Designing a minibinder against Shewanella FliT

The target is the flagellar protein FliT from Shewanella.

Target sequence: MSESINAHAELQLVNKLVHETLSHLDTVVGNLDESEELASILQELINRRQELLLQWLPDTTQDDVTLLTEQQKLSLTFEQCVANVRQQYANELALRKSNTSKVNLYKTLDANR

Starting binder: MVEEKLEKFDKKVKSLEKEIEEASKNPKDKEEKLLALELKFVYASNLISILVNSIEEIKKEKK

A model of the two together, with the target as the first chain:
Amino acid sequence: MSESINAHAELQLVNKLVHETLSHLDTVVGNLDESEELASILQELINRRQELLLQWLPDTTQDDVTLLTEQQKLSLTFEQCVANVRQQYANELALRKSNTSKVNLYKTLDANR
Amino acid sequence: MVEEKLEKFDKKVKSLEKEIEEASKNPKDKEEKLLALELKFVYASNLISILVNSIEEIKKEKK
């Protein structure tokens, strides 16, 4: 049994699942229940990805620089995807806060009549 | 250290996740759900950024 081979295979699977989960999140912004499920899955996958990479990093050698560069580029891609999804949810949150503030202001003005 | 920063962030997000799960059992406030989701994405973004920097430092050592 080779733990190193299993760790690389798991990393490739986790990378694929992160990408798929981010793509799903991009399509479900209006469905908060589905979004929460996918966001929790994403968090677990990113935690696992970071664990796998951080366990590997101390053991890397000069021969690994190409693989490290590939993972760094992939990480930058994931970061951009997360930023895009986050912006969509931040926009939805800002819209709901604006509507809530208008209702609360109206209630305050009504009470002071 | 990277490991300490990741552990600190992970603890913050797990605590917030617990609060969100409890609120979601009786979801009276979509705004709290949206905030919780945004915080999960902030956590993910910060964690990835730290990893990108860690990889860069390791690459410099391997040159």

All structures and binding effects described here are computed, and none has been measured.

In the presence of Glu31Gln/Glu38Arg/Lys59Gln, predicted binding appears diminished relative to the starting binder, our first reference. These replacements remove two acidic groups from the binder's second helix and move a positive charge along it. Neither design has a reliable placement on the target, so contacts cannot explain the decline.

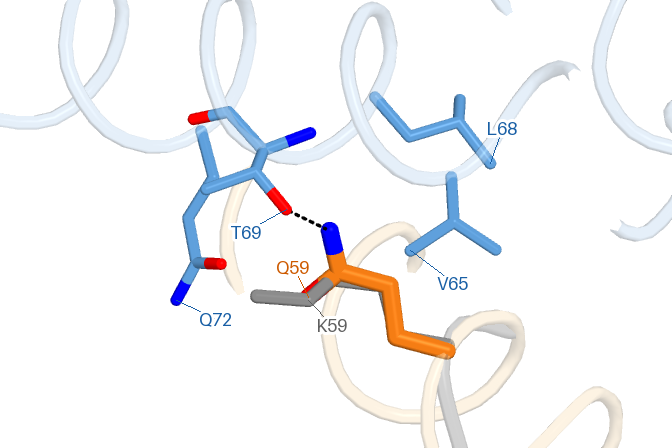
Lys59Gln near target Val65, Leu68, Thr69 and Gln72, with the old side chain gray, the new one orange and target residues blue. Here and below, any dashes link polar atoms that lie close in one sampled model; a bond that most other predictions lack is treated as absent in the text.

Benchmarked against the reference, the Leu34Asn/Lys40Trp/Ser45Phe/Ile48His mutant ranks lower for predicted binding. Two aliphatic side chains on the second helix become polar, and two polar ones become large aromatics. The pose remains uncertain, and no single replacement can be blamed.

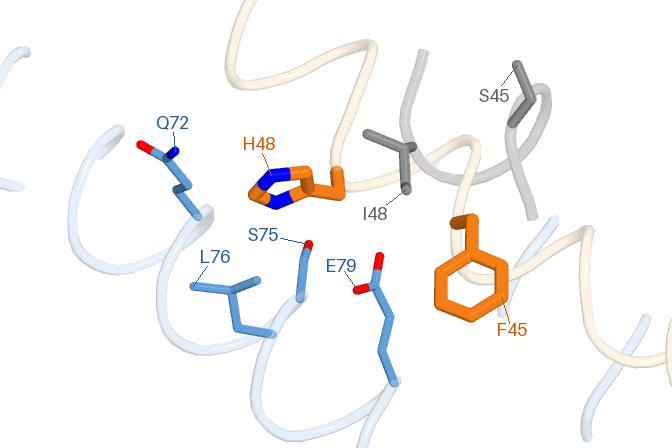
Ile48His and Ser45Phe near target Gln72, Ser75, Leu76 and Glu79, with the old binder overlaid on the new pose.

The computed effect of Phe41Glu/Ser45Phe/Ile48Asn/Ser54Val on binding is detrimental. Polar groups at 41 and 48 could cost hydrophobic surface, but without a dependable pose this is conjecture.

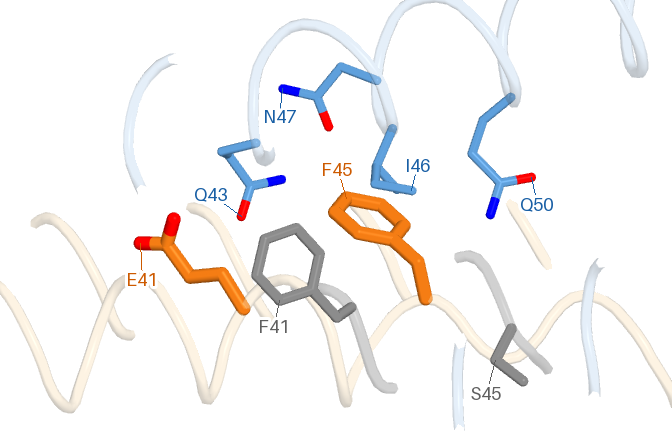
Phe41Glu and Ser45Phe near target Gln43, Ile46, Asn47 and Gln50, with the old binder superimposed on the new pose.

With Glu31Met/Leu47Ile, modelled binding appears weaker. One replacement removes a charge and the other moves a side-chain branch closer to the backbone. Again there are no trustworthy contacts to interpret.

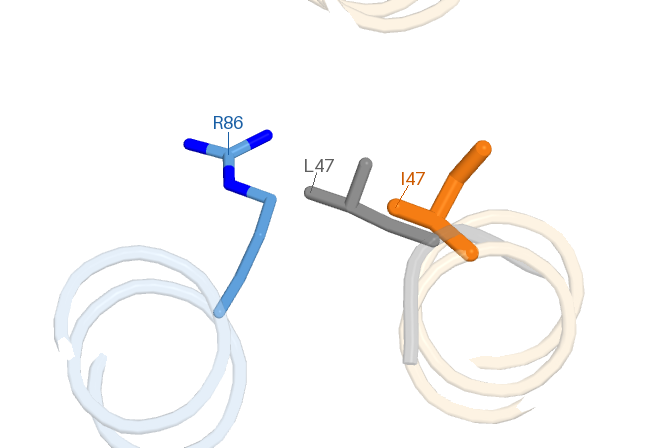
Leu47Ile near target Arg86, with the old binder overlaid on the new pose.

The Leu6Met/Ser24Asn/Leu34Ala/Glu56Lys mutant ranks below the reference for predicted binding. Besides altering the first helix, it shortens residue 34 and reverses the charge at 56. Its placement is also unresolved, leaving the cause open.

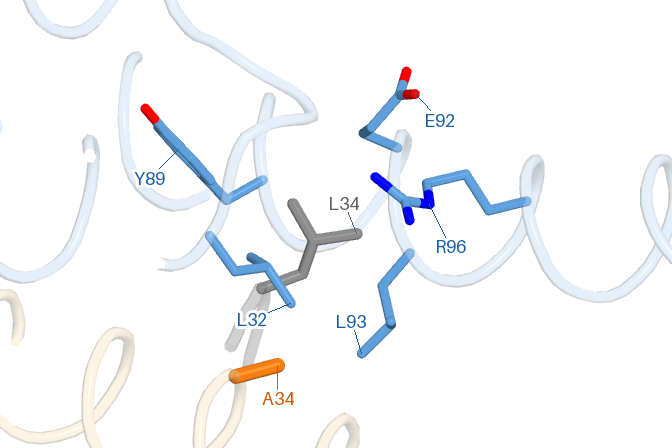
Leu34Ala near target Leu32, Tyr89, Glu92, Leu93 and Arg96.

The predicted effect of Glu17Gln/Lys30Arg/Glu31Arg/Glu38Gly on binding is unfavorable. The binder loses three acidic groups and gains a glycine, which generally destabilizes helices. No convincing pose emerges, and the starting binder remains the reference.

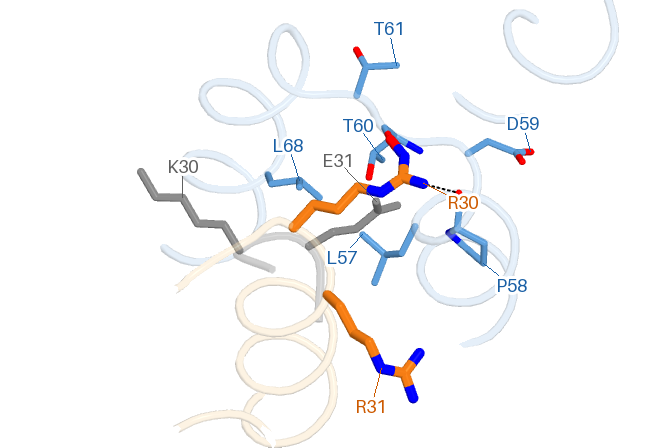
Lys30Arg and Glu31Arg near target residues Leu57 to Thr61 and Leu68, with the old binder superimposed on the new pose.

In the presence of Leu34Ile/Val42Asp, predicted binding appears enhanced, and the complex now has a well-defined pose. Binder Ile34 rests against target Leu32, Tyr89, Leu93 and Arg96, a largely hydrophobic patch suited to an aliphatic side chain. Binder Asp42 forms a salt bridge with target Arg86, which valine could not do. Either replacement may help settle the helix, and both enter the new reference.

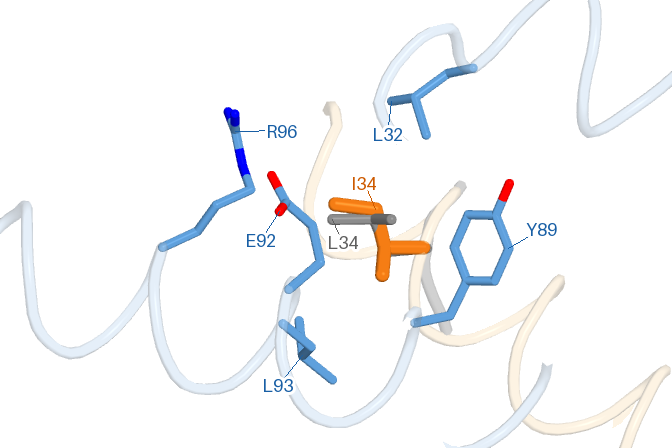
Leu34Ile with target Leu32, Tyr89, Glu92, Leu93 and Arg96.

Compared with that reference, the Leu6Gln/Lys59Leu mutant ranks higher for modelled binding. Binder residue 6, on the first helix, has no persistent target contact in either form. Late in the second helix, Lys59 touches target Leu68 and hydrogen bonds to Thr69 and Gln72, whereas Leu59 nestles against Val65 and Leu68. Binder Lys62 also gains contact with target Gln62 and Leu68. Nonpolar packing plausibly outweighs the lost hydrogen bonds, which include those from binder Ser49 and Glu56 to target Glu79 and Gln72. Both replacements are kept.

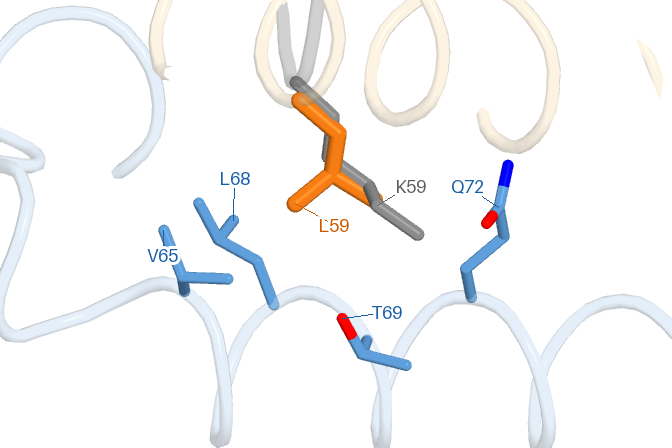
Lys59Leu with target Val65, Leu68, Thr69 and Gln72.

The computed effect of Ala44Ile/Ser45Ile/Leu47Gln on binding is favorable. In the middle of the second helix, Ala44 and Ser45 only graze the target. Ile44 now reaches target Leu42, Gln43, Ile46 and Val82, and Ile45 lies against Glu79, Val82 and Ala83. Binder Gln47 retains leucine's contact with target Ile46 while adding hydrogen bonds to Gln43 and Asn47, and binder Glu56 recovers its bond to target Gln72. The likely lesson is to fill nonpolar gaps and offer amides a polar partner, although the contributions cannot be separated. All three are carried forward.

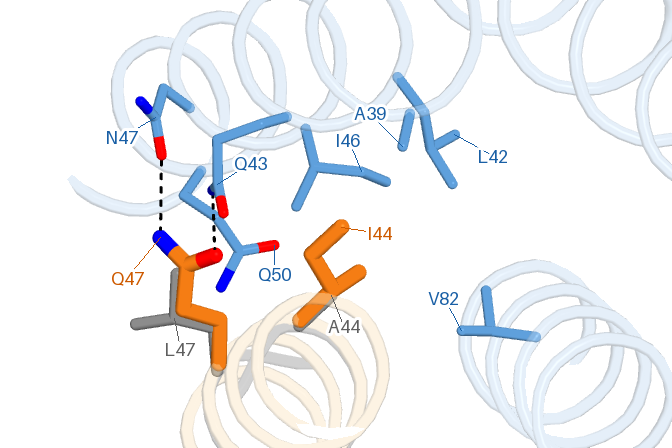
Leu47Gln and Ala44Ile with target Leu42, Gln43, Ile46, Asn47, Gln50 and Val82.

With Ile45Val/Ile48Val/Val52Ile/Ile58Ala, predicted binding appears stronger. Binder Val45 gives up target Glu79 but keeps Val82 and Ala83, and Val48 gives up Phe78 but keeps Ile46, Ser75 and Glu79. The larger Ile52 adds target Glu79 to its contacts with Ser75 and Leu76, while losing a backbone hydrogen bond to Gln72. Ala58 largely withdraws from target Leu57.

Elsewhere, binder Ile34 gains target Glu92, Gln47 packs against Gln50, and Lys62 hydrogen bonds to Thr60. Redistributing bulk may seat the helix better. Notice that the gain comes despite losing the salt bridge from binder Asp42 to target Arg86. This mutant becomes the reference.

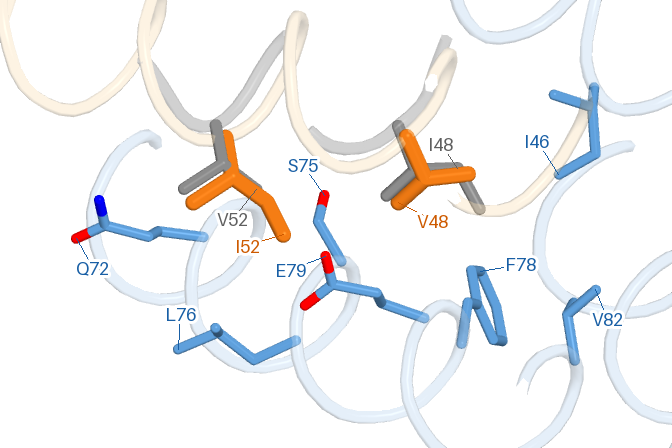
Ile48Val and Val52Ile with target Ile46, Ser75, Leu76, Phe78 and Glu79.

Benchmarked against it, the Glu19Gln/Glu31Lys/Ile44Glu/Ser49Ala mutant ranks far lower for predicted binding, and the binder adopts a different pose. Binder Glu31 contacts target Leu93 and Arg96 and hydrogen bonds to Thr100, but Lys31 ends up far away, by Leu57, Thr60 and Leu68. Binder Glu44 keeps only Val82 of isoleucine's partners and pairs with target Arg86. Residues 19 and 49 make little or no contact in either design. A positive charge beside target Arg96 and a carboxylate in a hydrophobic site could each disfavor the earlier pose.

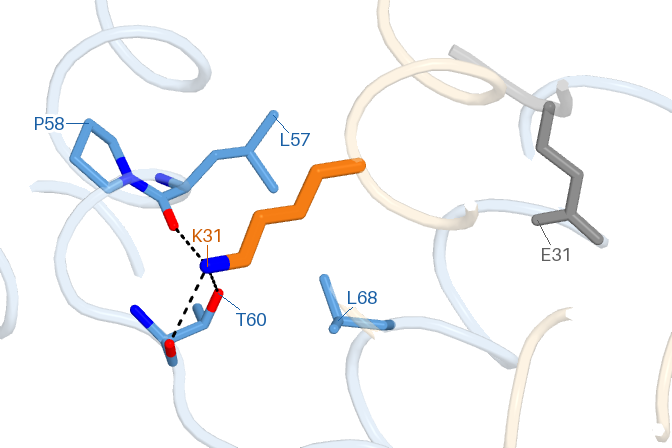
Glu31Lys with target Leu57, Pro58, Thr60 and Leu68, with the old binder overlaid on the new pose.

The modelled effect of Leu37Phe/Tyr43Arg on binding is detrimental. Binder Phe37 keeps leucine's contacts with target Ser35, Glu36 and Tyr89 and adds Leu32, but Arg43 loses tyrosine's contact with target Gln43. Binder Ile34 also loses target Glu92. The lost packing, or crowding by the new ring, may be responsible. The Asp42 salt bridge returns, yet the reference stands.

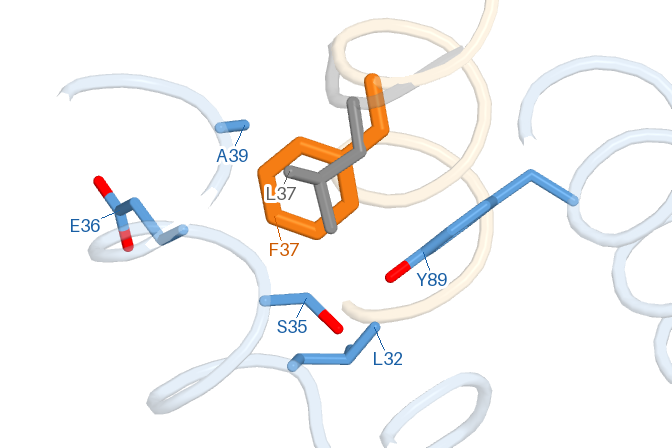
Leu37Phe with target Leu32, Ser35, Glu36, Ala39 and Tyr89.

In the presence of Asp42Glu/Val48Ile/Ser54Glu, predicted binding appears essentially unaffected. Binder Glu42 lies against target Arg86 as aspartate does, and Ile48 regains target Phe78. Glu54 packs against target Leu54, which serine only brushes. These added contacts bring no clear benefit, and the replacements are not kept.

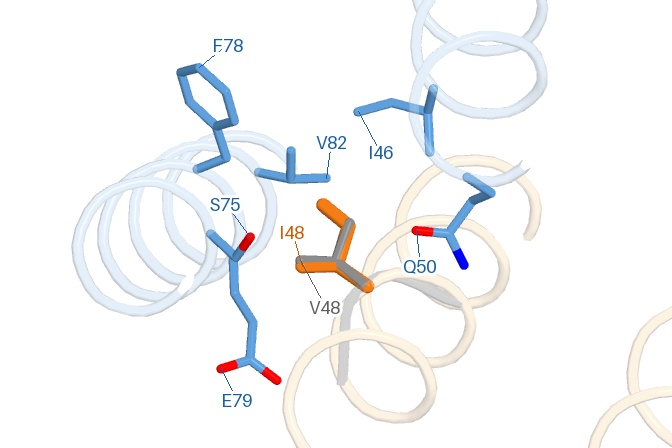
Val48Ile with target Ile46, Gln50, Ser75, Phe78, Glu79 and Val82.

The Lys30Gly/Val45Ile mutant ranks about level with the reference for computed binding. Glycine gives up most of lysine's packing on target Leu32 and Arg96, while Ile45 touches the same Val82 and Ala83 as valine. Binder Lys33 gains a salt bridge to target Asp33 and Glu38 a hydrogen bond to the backbone of Ala90, but Glu31 and Gln47 each lose a packing contact. Gains and losses may cancel, and the reference is unchanged.

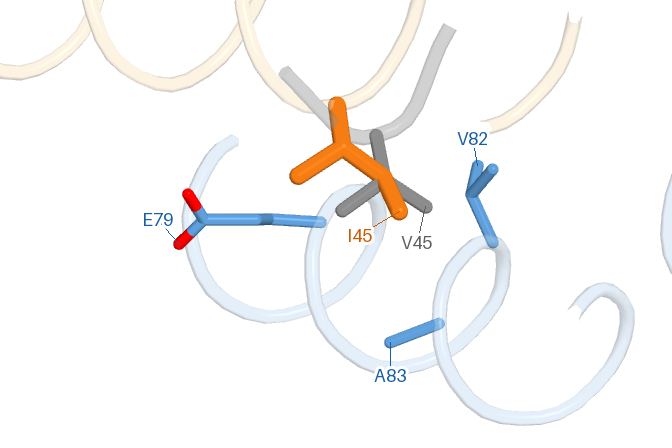
Val45Ile with target Glu79, Val82 and Ala83.

The predicted effect of Asp42Glu/Val48Ile on binding is roughly neutral. Binder Glu42 again meets target Arg86, and Ile48 again adds Phe78. Comparison with the earlier triple mutant suggests that Ser54Glu matters little. Both positions seem to tolerate an extra carbon, and the reference stays.

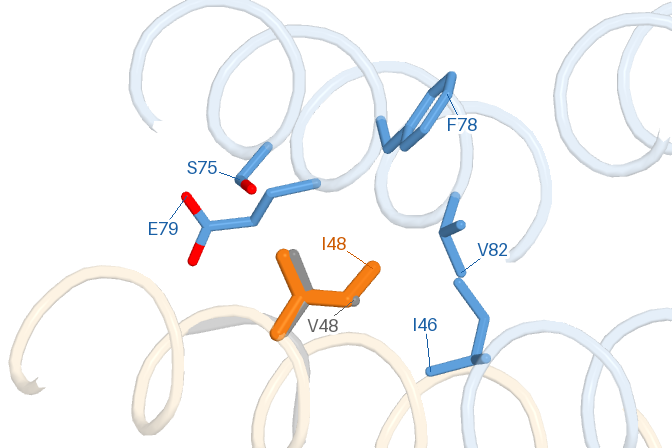
Val48Ile with target Ile46, Ser75, Phe78, Glu79 and Val82.

With Glu19Leu/Lys30Ile/Leu37Val/Lys62Val, modelled binding appears diminished. Binder residue 19 still has no lasting contact, Ile30 loses target Leu32, and Val37 loses Ser35. Near the binder's C terminus, Lys62 hydrogen bonds to the target loop at Thr60 and extends across Thr61, Gln62, Val65 and Leu68. Val62 merely touches the two threonines. Shorter reach is a plausible cause, though no replacement is isolated, and none is kept.

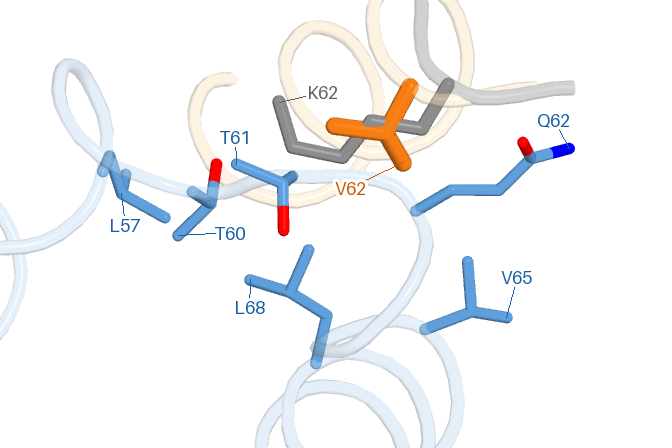
Lys62Val with target Leu57, Thr60, Thr61, Gln62, Val65 and Leu68.

The best design overall is therefore the reference established by Ile45Val/Ile48Val/Val52Ile/Ile58Ala. It also carries Leu6Gln, Leu34Ile, Val42Asp, Ala44Ile, Leu47Gln and Lys59Leu. Its predicted binding is far better than that of the starting binder, and its interface is modelled with confidence.

Final binder: MVEEKQEKFDKKVKSLEKEIEEASKNPKDKEEKILALELKFDYIVNQVSILINSIEEALKEKK

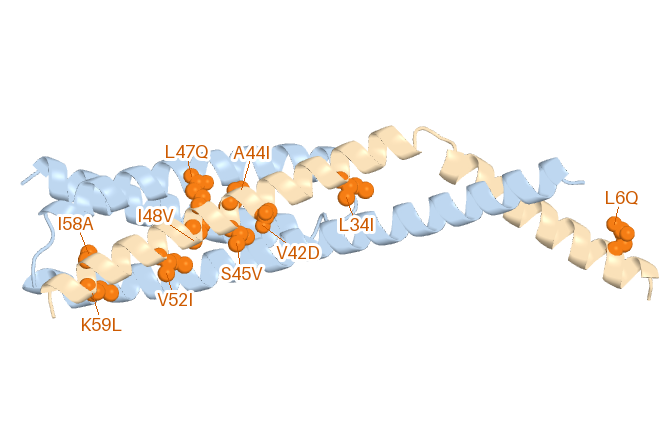
The final complex, with the target pale blue, the binder pale orange and side chains that differ from the start as orange spheres.

The predictions favor a long hydrophobic stripe on the binder's second helix. Ile34 and Leu37 cover the region around target Tyr89, Phe41 sits among Leu25, Leu42, Val82 and Val85, and Ile44 fills the space by Leu42 and Ile46. Valine or isoleucine serves at 45 and 48. Leu51, Ile52, Ile55 and Leu59 continue the stripe over target Leu53, Leu76, Leu57 and Leu68. The first helix adds Leu16 and Ile20 against target Tyr106, and Ala23 against Val103. Several of these positions were never varied, so their roles rest on modelled contacts alone.

Along the edges, the favored design has polar side chains with matching partners: binder Glu31 by target Arg96 and Thr100, acids at 38 and 42 by Arg86, Gln47 by Gln43 and Asn47, Glu56 by Gln72, and a long lysine at 62 by Thr60. Judging from combined replacements, the predictions argue against a positive charge at 31 together with an acid at 44, against phenylalanine at 37 with arginine at 43, and against shortening both 37 and 62. They do not consistently reward an added salt bridge or a larger side chain.